# Reading a nanobody interface, one mutant at a time

The surface this nanobody covers is a stretch of helices and connecting loops toward the C-terminal end of a Planctomycetaceae protein, annotated only as "Signal peptide prediction". It offers both hydrophobic and charged side chains. Every structure and binding outcome here is computed, and none comes from a laboratory measurement.

Target sequence, possibly one domain of the protein: MIIQILKWIWVSPWSLVGLVIGLISCSTGGSGRRVDHTLEFQGGLACWLLERTPIGAIAITVGHVILARNQAALDFTRNHERVHVKQYEKWGPLFVPAYFLLSGIVWMRGGKAYRDNPFEVEAFAIDDPHNHRPIV

Starting nanobody: QVQLQESGGGLVQAGGSLRLSCVASGRTSDLTHTVWFRQAPGKERKFVAAITDFFPTYAESVKGRFTISRDNAKNTVHLQMNSLKPEDTAVYYCHSRDYKDDDDYWGKGTQVTVSS

Structure prediction before any mutation:
């Protein structure tokens, strides 16, 4: 309990932003629930924002909050997005600046800003929603 | 066109060590990162360790026991596996991606067996 509260405080700028978006999602046609020490929201404002991302995201992590377009997207991506929650807990408020800096460096070197970002490399390696079958 | 080949697997007693190698050949200048996976029979493939231009990452189950490193001069990535446990028994695969073609490359795998 106390350790988890401290993690929320450490990540609080981003966890608070995620919570606000999630609560607005609930009042705009979506729903939310608590899962362990994270909050999950789907639909409403979360769906609207995700549709407008340049990568066509169906879910995103903001601090300790996972936002998804719909419940299917949430269930499909949950394990992938939980990797990002742990990354937030490690990096604290610096995670978002670090994420964009590394994406920028990857892009300038000719790579894919999203897929070759080292935080995404880790998350996809742990759980790639499109590649859940064993390697033959 | 890139080919990946793993080596260094084998049979070892619990507590022992193995060093896996993943050698890349072909057009290797466009590779972004290398990831080690492992797959036990009848189980899903699981992440073990990754190395990028920035930093390595490890699965929690191997952190502190395994070390990933890269030798760019030889286009080789190593996975040093220490304090091996029977649950580390699996086929280990290396994987990489090409910056330009967005293609995935996989090795054929190397068997690691840890006896108790």

Numbering runs sequentially along each chain, without an antibody scheme. Substitutions are always in the binder, and each mutant is built on and compared with the best design so far, the incumbent.

## Mutant 1

If I introduce T32Q, F54Y, F55S and Y99L, does predicted binding go down? Yes, it drops sharply, and no reliable pose emerges.

In the starting binder, F54 and F55 of CDR2 cover a hydrophobic patch made of target L102, I105, V106, P118 and F119. Binder T32 and Y99 both touch target D116. Adding hydroxyls and removing a ring may spoil the patch's cover, though four simultaneous changes obscure the cause.

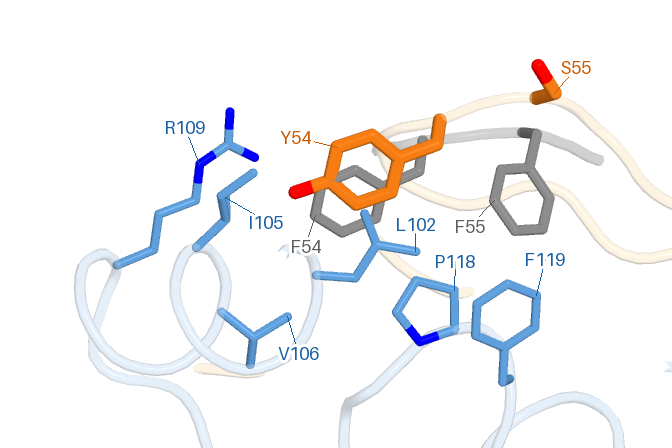
F54Y and F55S near target L102, P118 and F119, with old side chains gray, new ones orange and target residues blue. In every panel, a dashed line is a polar contact in that particular model; the description keeps to bonds found in a majority of the models.

## Mutant 2

What do Y99A and D104H, both in CDR3, do to binding? They enhance predicted binding, and this mutant becomes the incumbent.

Alanine only grazes the target loop where tyrosine rested on G111 and D116. Histidine replaces an aspartate that had no stable partner, and it hydrogen-bonds to target N131. Binder T32 also gains a hydrogen bond to target D116. Either substitution could be responsible.

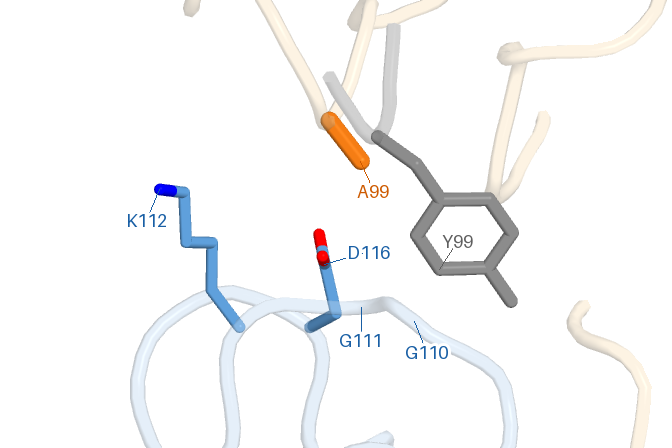
Y99A beside target G110, G111, K112 and D116.

## Mutant 3

Do A50G, F54Y, T57P and H95F undermine what the incumbent does well? Yes, severely, according to the prediction, which finds no dependable pose.

Binder A50 and H95 only brush target V121 and N131, respectively, whereas F54 sits on the hydrophobic patch and T57 on target E122. Glycine loosens a backbone and proline restricts it, so CDR2 may lose its shape as well as its phenylalanine.

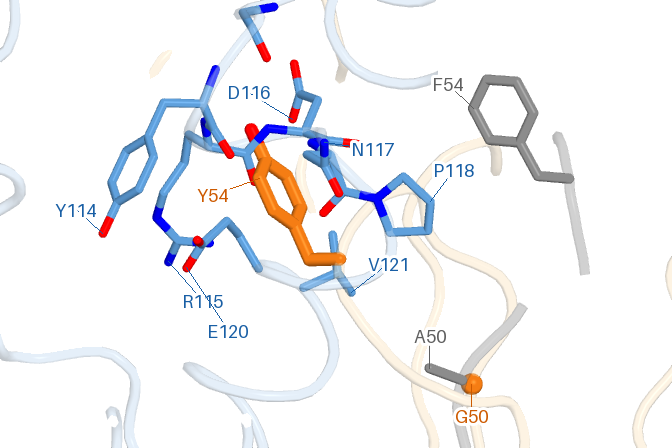
F54Y and A50G, overlaid on the earlier design's pose, near target D116, P118 and V121.

## Mutant 4

Do F54A and T57S improve binding? No, they make predicted binding much worse, leaving the placement uncertain.

Both trim CDR2. Alanine is too short to span target L102, I105, V106 and P118 as phenylalanine does, and serine removes a methyl group beside target E122. The missing ring is the likelier cost.

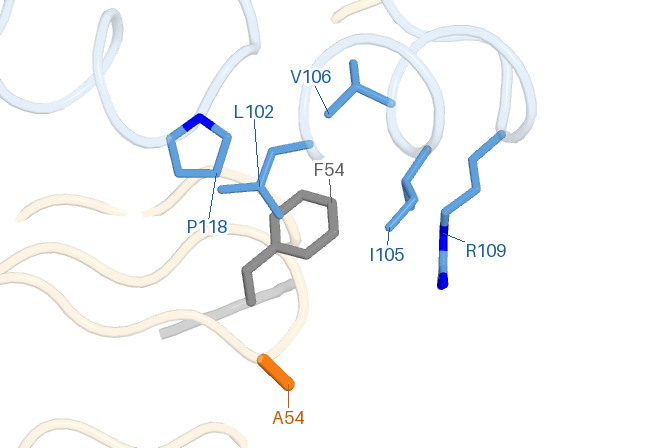
F54A facing target L102, I105, V106 and P118.

## Mutant 5

True or false: H33Y, F54A, T57F and A99K strengthen binding? False; modelled binding gets far weaker, with no trustworthy pose.

Larger side chains replace binder H33, T57 and A99, which lie by target V121, E122 and the G111 loop, respectively. That extra bulk does not rescue a design lacking the F54 ring, and it may add problems of its own.

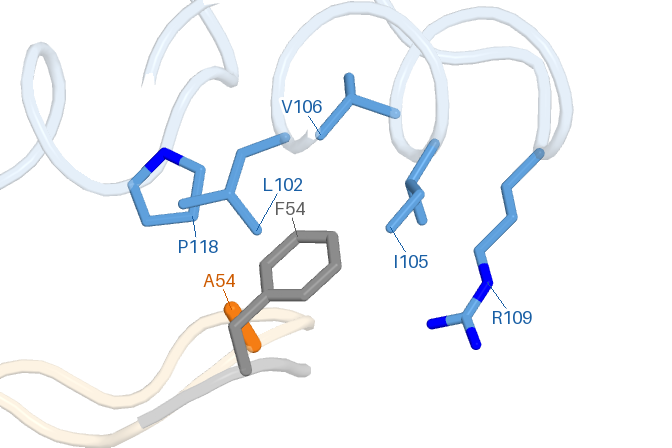
F54A shown against target L102, V106, R109 and P118.

## Mutant 6

Might T32F and T57I make this a weaker binder? Not weaker; it is predicted to be stronger, and it takes over as incumbent.

In CDR1, F32 gives up threonine's hydrogen bond to target D116 but spreads across R109, G110, G111 and D116. Glycines leave backbone exposed, which plausibly suits a flat ring. Binder I57 keeps the contact with target E122 and adds P118. Elsewhere, binder H33 gains target D116, while F55 loses a contact with target W91.

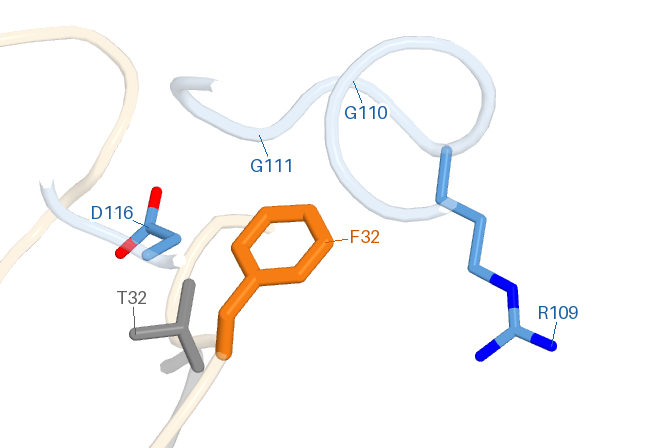
T32F beside target R109, G110, G111 and D116.

## Mutant 7

If I introduce F32H, T52Y, R97D and H104Q, does binding go down? Yes, the prediction falls steeply and settles on no clear pose.

Binder R97 forms a salt bridge with target D116, so aspartate here could turn attraction into repulsion. Histidine makes position 32 more polar, and tyrosine may crowd the spot where binder T52 meets target P118. Binder H104 by now only skims target R115.

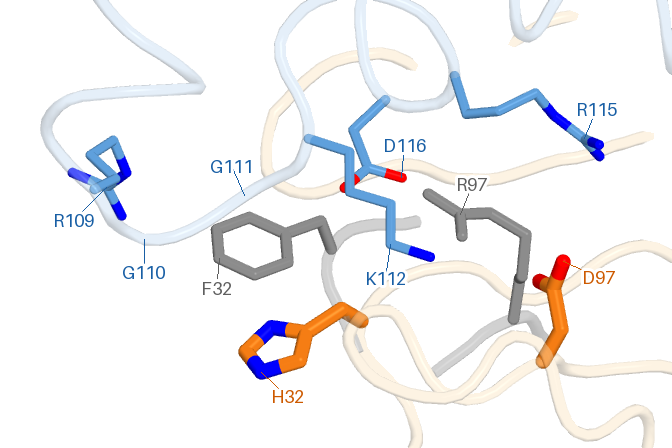
F32H and R97D near target G111, R115 and D116.

## Mutant 8

What do I57F and D102L do to binding? They greatly impair predicted binding, and no convincing pose remains.

Binder I57 fits against target P118 and E122, where a rigid ring may be too large. Binder D102 has no lasting target contact, but leucine there could still alter how CDR3 folds.

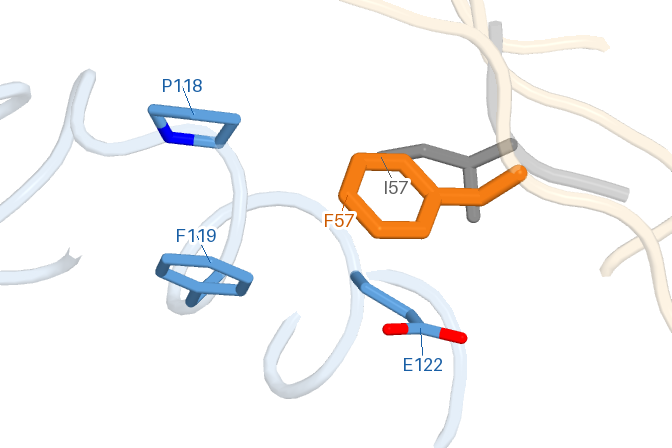
I57F near target P118, F119 and E122.

## Mutant 9

Do A99F and H104D undermine the incumbent's strengths? Yes, predicted binding declines.

Phenylalanine touches target G111, just as alanine does, so its bulk buys no new partner. Restoring aspartate at binder position 104 removes a faint contact with target R115. These small differences do not fully explain the loss.

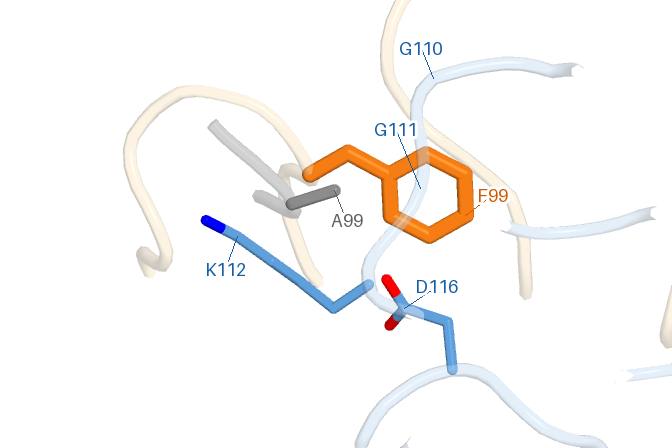
A99F beside target G110, G111, K112 and D116.

## Mutant 10

Do F32K, H33F, F54Y and A99W improve binding? No, computed binding is far worse, and the binder cannot be placed with confidence.

Lysine replaces the binder's F32 ring with a positive charge near target R109. H33F removes a side chain that hydrogen-bonds to target D116, F54Y brings a hydroxyl to the hydrophobic patch, and tryptophan may crowd target G111. Any of these could contribute.

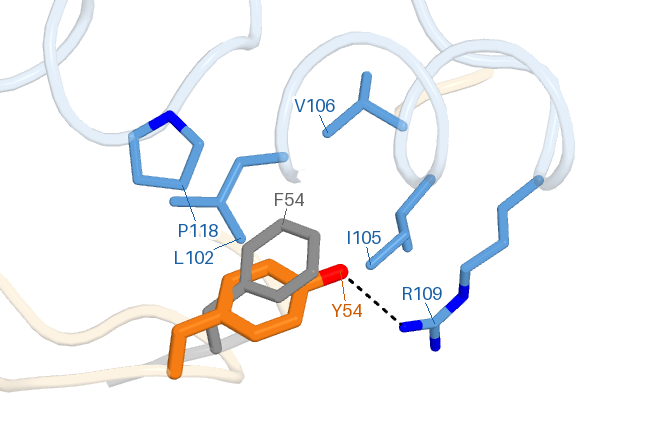
F54Y facing target L102, I105, V106 and P118.

## Mutant 11

True or false: F54R and I57K strengthen binding? False; binding is expected to be much weaker, and no credible pose appears.

Lysine might seem a good partner for target E122, but both replaced residues make nonpolar contact with target P118. Burying arginine among target L102, I105 and V106 would probably cost more than a surface salt bridge could repay.

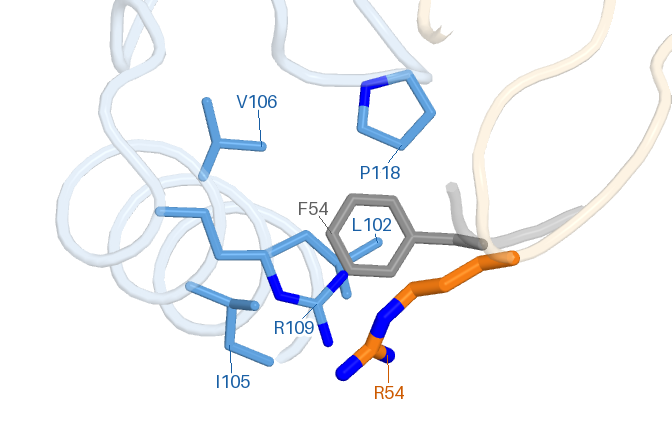
F54R, overlaid on the earlier design's pose, near target L102, I105, V106 and P118.

## Mutant 12

Could you tell me whether F32T and I57Y weaken the binder? Yes, the prediction is for a far weaker one.

Threonine regains its hydrogen bond to target D116 but abandons R109, G110 and G111. Tyrosine keeps target P118 and E122 and hydrogen-bonds to the P118 backbone. Binder H33 loses its packing against target D116, while F55 recovers target W91. The new hydrogen bonds apparently cannot offset lost coverage or extra bulk.

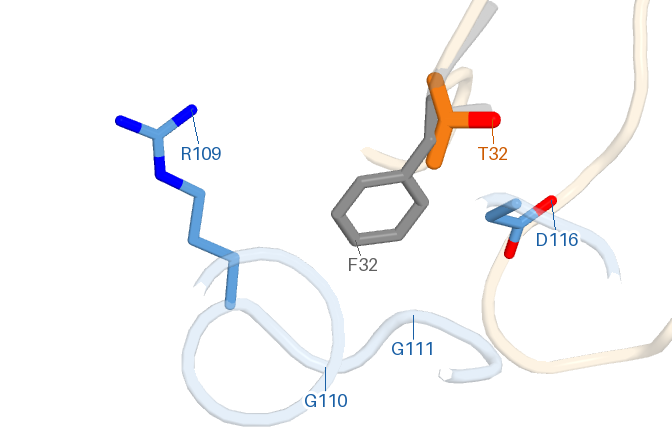
F32T beside target R109, G110, G111 and D116.

## Mutant 13

If I introduce H33S, D53L, R97Y and D101T, does predicted binding go down? No, it goes up, giving a new incumbent.

Two salt bridges disappear. Binder L53 trades one with target R109 for packing against V106 and R109. Binder Y97 gives up the other, with target D116, but still lies against R115 without arginine's like-charge repulsion. Binder S33 lets go of target D116 and keeps V121, while T101, like the aspartate before it, has no regular partner.

CDR3 also gains contacts: A99 meets target K112 and R115, and K100 hydrogen-bonds to the target's G110 backbone. Better packing and less repulsion may explain the gain, but the four substitutions share the credit.

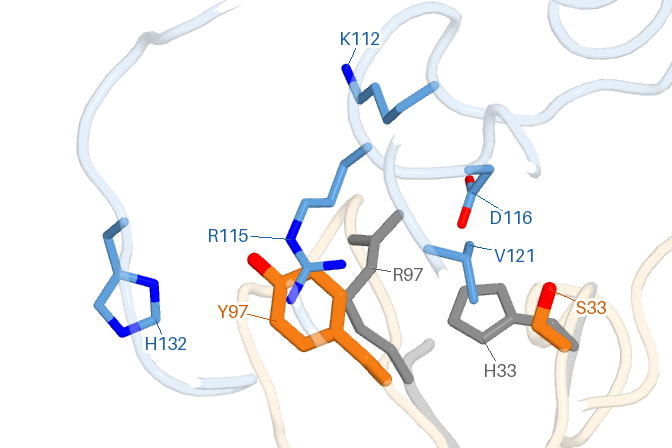
R97Y and H33S near target K112, R115, D116 and V121.

## Mutant 14

What do L53D, F54V, Y97R and H104E do to binding? They impair modelled binding, and the pose shifts.

Both salt bridges return, along with the repulsion from target R115. Valine reaches target L102 and P118 but misses I105 and V106, and glutamate loses histidine's current contact with target H130. Binder F37, F55 and A99 also lose target P129, F119 and K112, respectively. Charge pairing seems a poor exchange for this much packing.

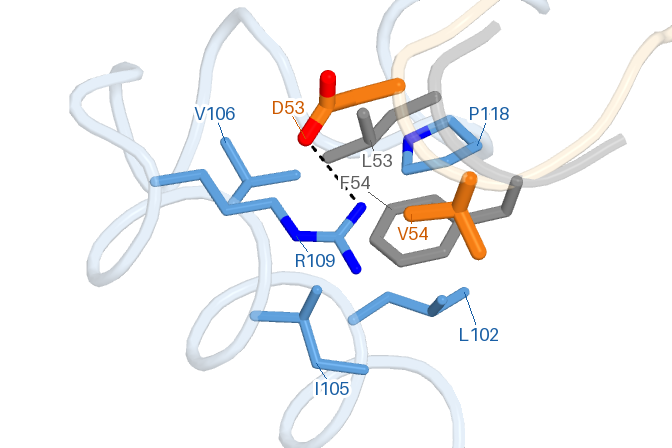
F54V and L53D near target L102, V106, R109 and P118.

## Mutant 15

Do F32A and H104E undermine what the incumbent does well? Yes, predicted binding collapses, with no well-defined pose.

Alanine cannot cover the target's R109, G110, G111 and D116 as the ring does, and glutamate replaces the histidine resting on target H130. Separate supports in CDR1 and CDR3 may be failing together.

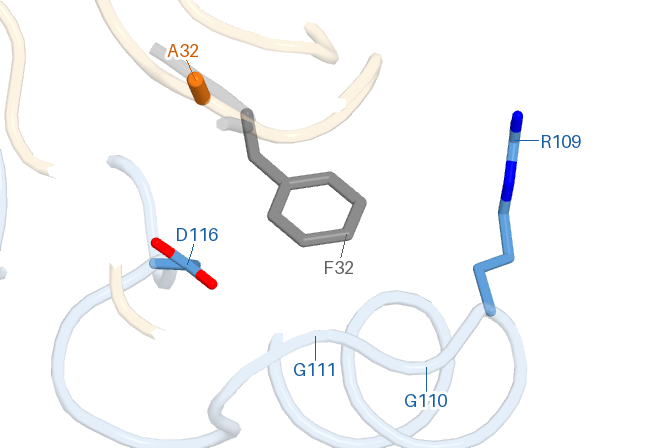
F32A beside target R109, G110, G111 and D116.

## Mutant 16

Do F54Y and F55V improve binding? No, they make predicted binding worse.

Although tyrosine adds only a hydroxyl, binder Y54 holds no consistent contact with the target. Valine at 55 keeps target P118 but loses L102 and F119. The patch appears to want broad, wholly nonpolar cover.

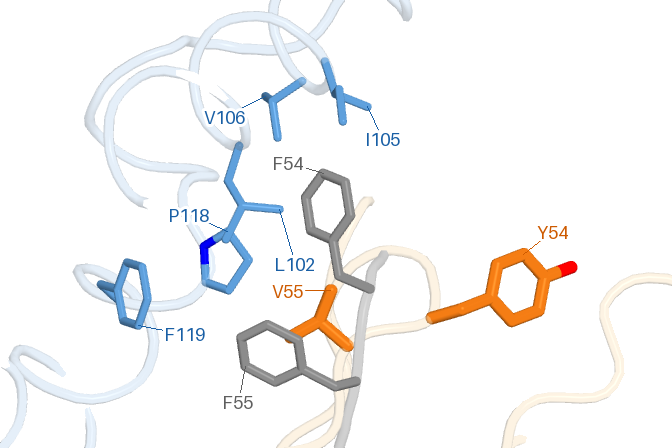
F55V and F54Y near target L102, I105, V106, P118 and F119.

## Mutant 17

True or false: F32T and Y97R strengthen binding? False; computed binding gets weaker.

Both restored residues engage target D116, by a hydrogen bond and a salt bridge. However, the ring's broad contact is gone and arginine again sits near target R115. Binder S33, L53 and A99 lose target V121, V106 and K112, respectively, suggesting that the interface loosens more widely.

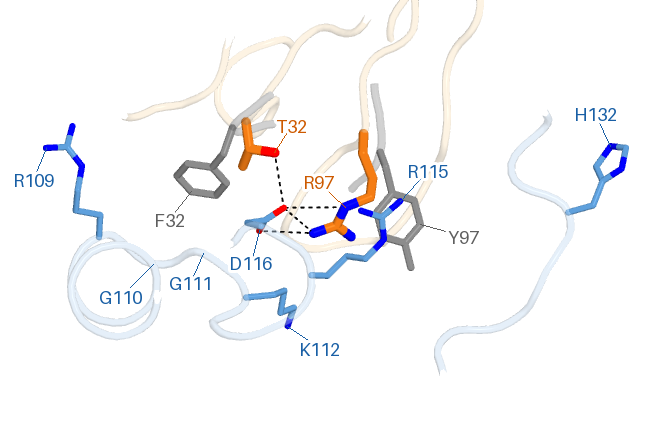
Y97R and F32T near target R109, G111, R115 and D116.

## Mutant 18

I wonder, do L53Y and F54Y make a weaker binder? Yes, a much weaker one in the model.

Binder Y53 keeps target R109 but loses V106, and Y54 again fails to settle on the target. The hydrophobic patch thus loses cover from two neighbouring positions, plausibly because both tyrosines are too long or too polar for it.

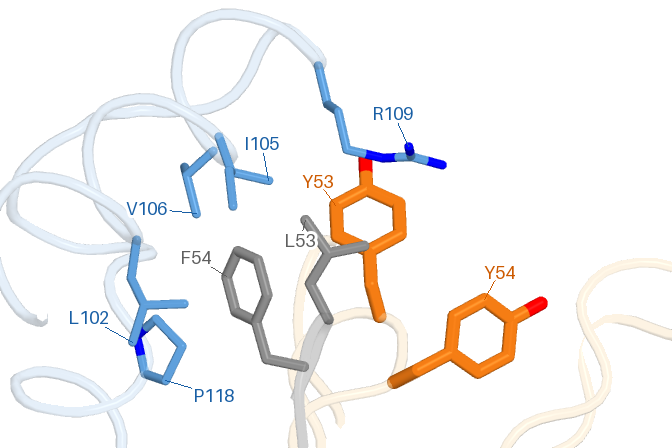
F54Y and L53Y near target L102, V106, R109 and P118.

## What this target wants

The best design overall is mutant 13, which carries T32F, H33S, D53L, T57I, R97Y, Y99A, D101T and D104H. It is predicted to bind far better than the start, with a confidently modelled interface.

Final sequence: QVQLQESGGGLVQAGGSLRLSCVASGRTSDLFSTVWFRQAPGKERKFVAAITLFFPIYAESVKGRFTISRDNAKNTVHLQMNSLKPEDTAVYYCHSYDAKTDDHYWGKGTQVTVSS

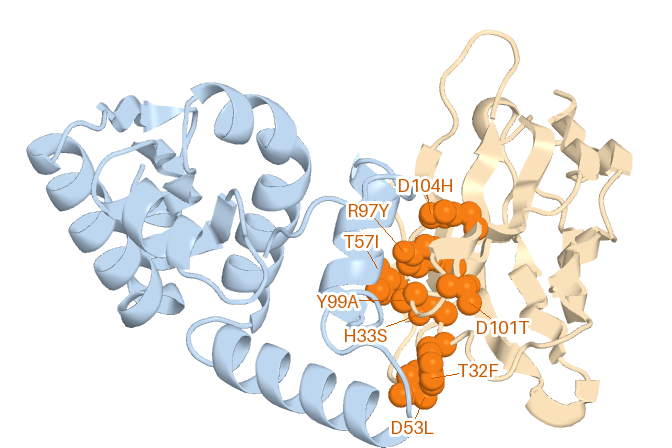
The whole final complex, with the target pale blue, the binder pale orange and side chains that differ from the start as orange spheres.

The predictions favor a nonpolar CDR2 over target L102, I105, V106, P118 and F119. Binder F54 and F55 form its core, flanked by T52, L53 and a compact, branched I57 against target E122. In CDR1, they favor phenylalanine at 32, lying across target R109 to G111 and D116, with a small S33 against target V121.

In CDR3, the favored combination has neutral Y97 against target R115, small A99 beside target K112 and R115, and H104 on target H130. Binder K100 and D102 add hydrogen bonds to the target's G110 backbone and H132. Framework residues F37, F47 and W106 extend the interface over target A125, I126, P129 and H130.

The predictions argue against replacing binder F54 or F55, even conservatively, against shrinking F32 or making it polar, and against rings at 57 or acids at 104. They also discourage trading packing for a salt bridge or hydrogen bond. Since every mutant combines substitutions, these preferences are inferences from recurring patterns.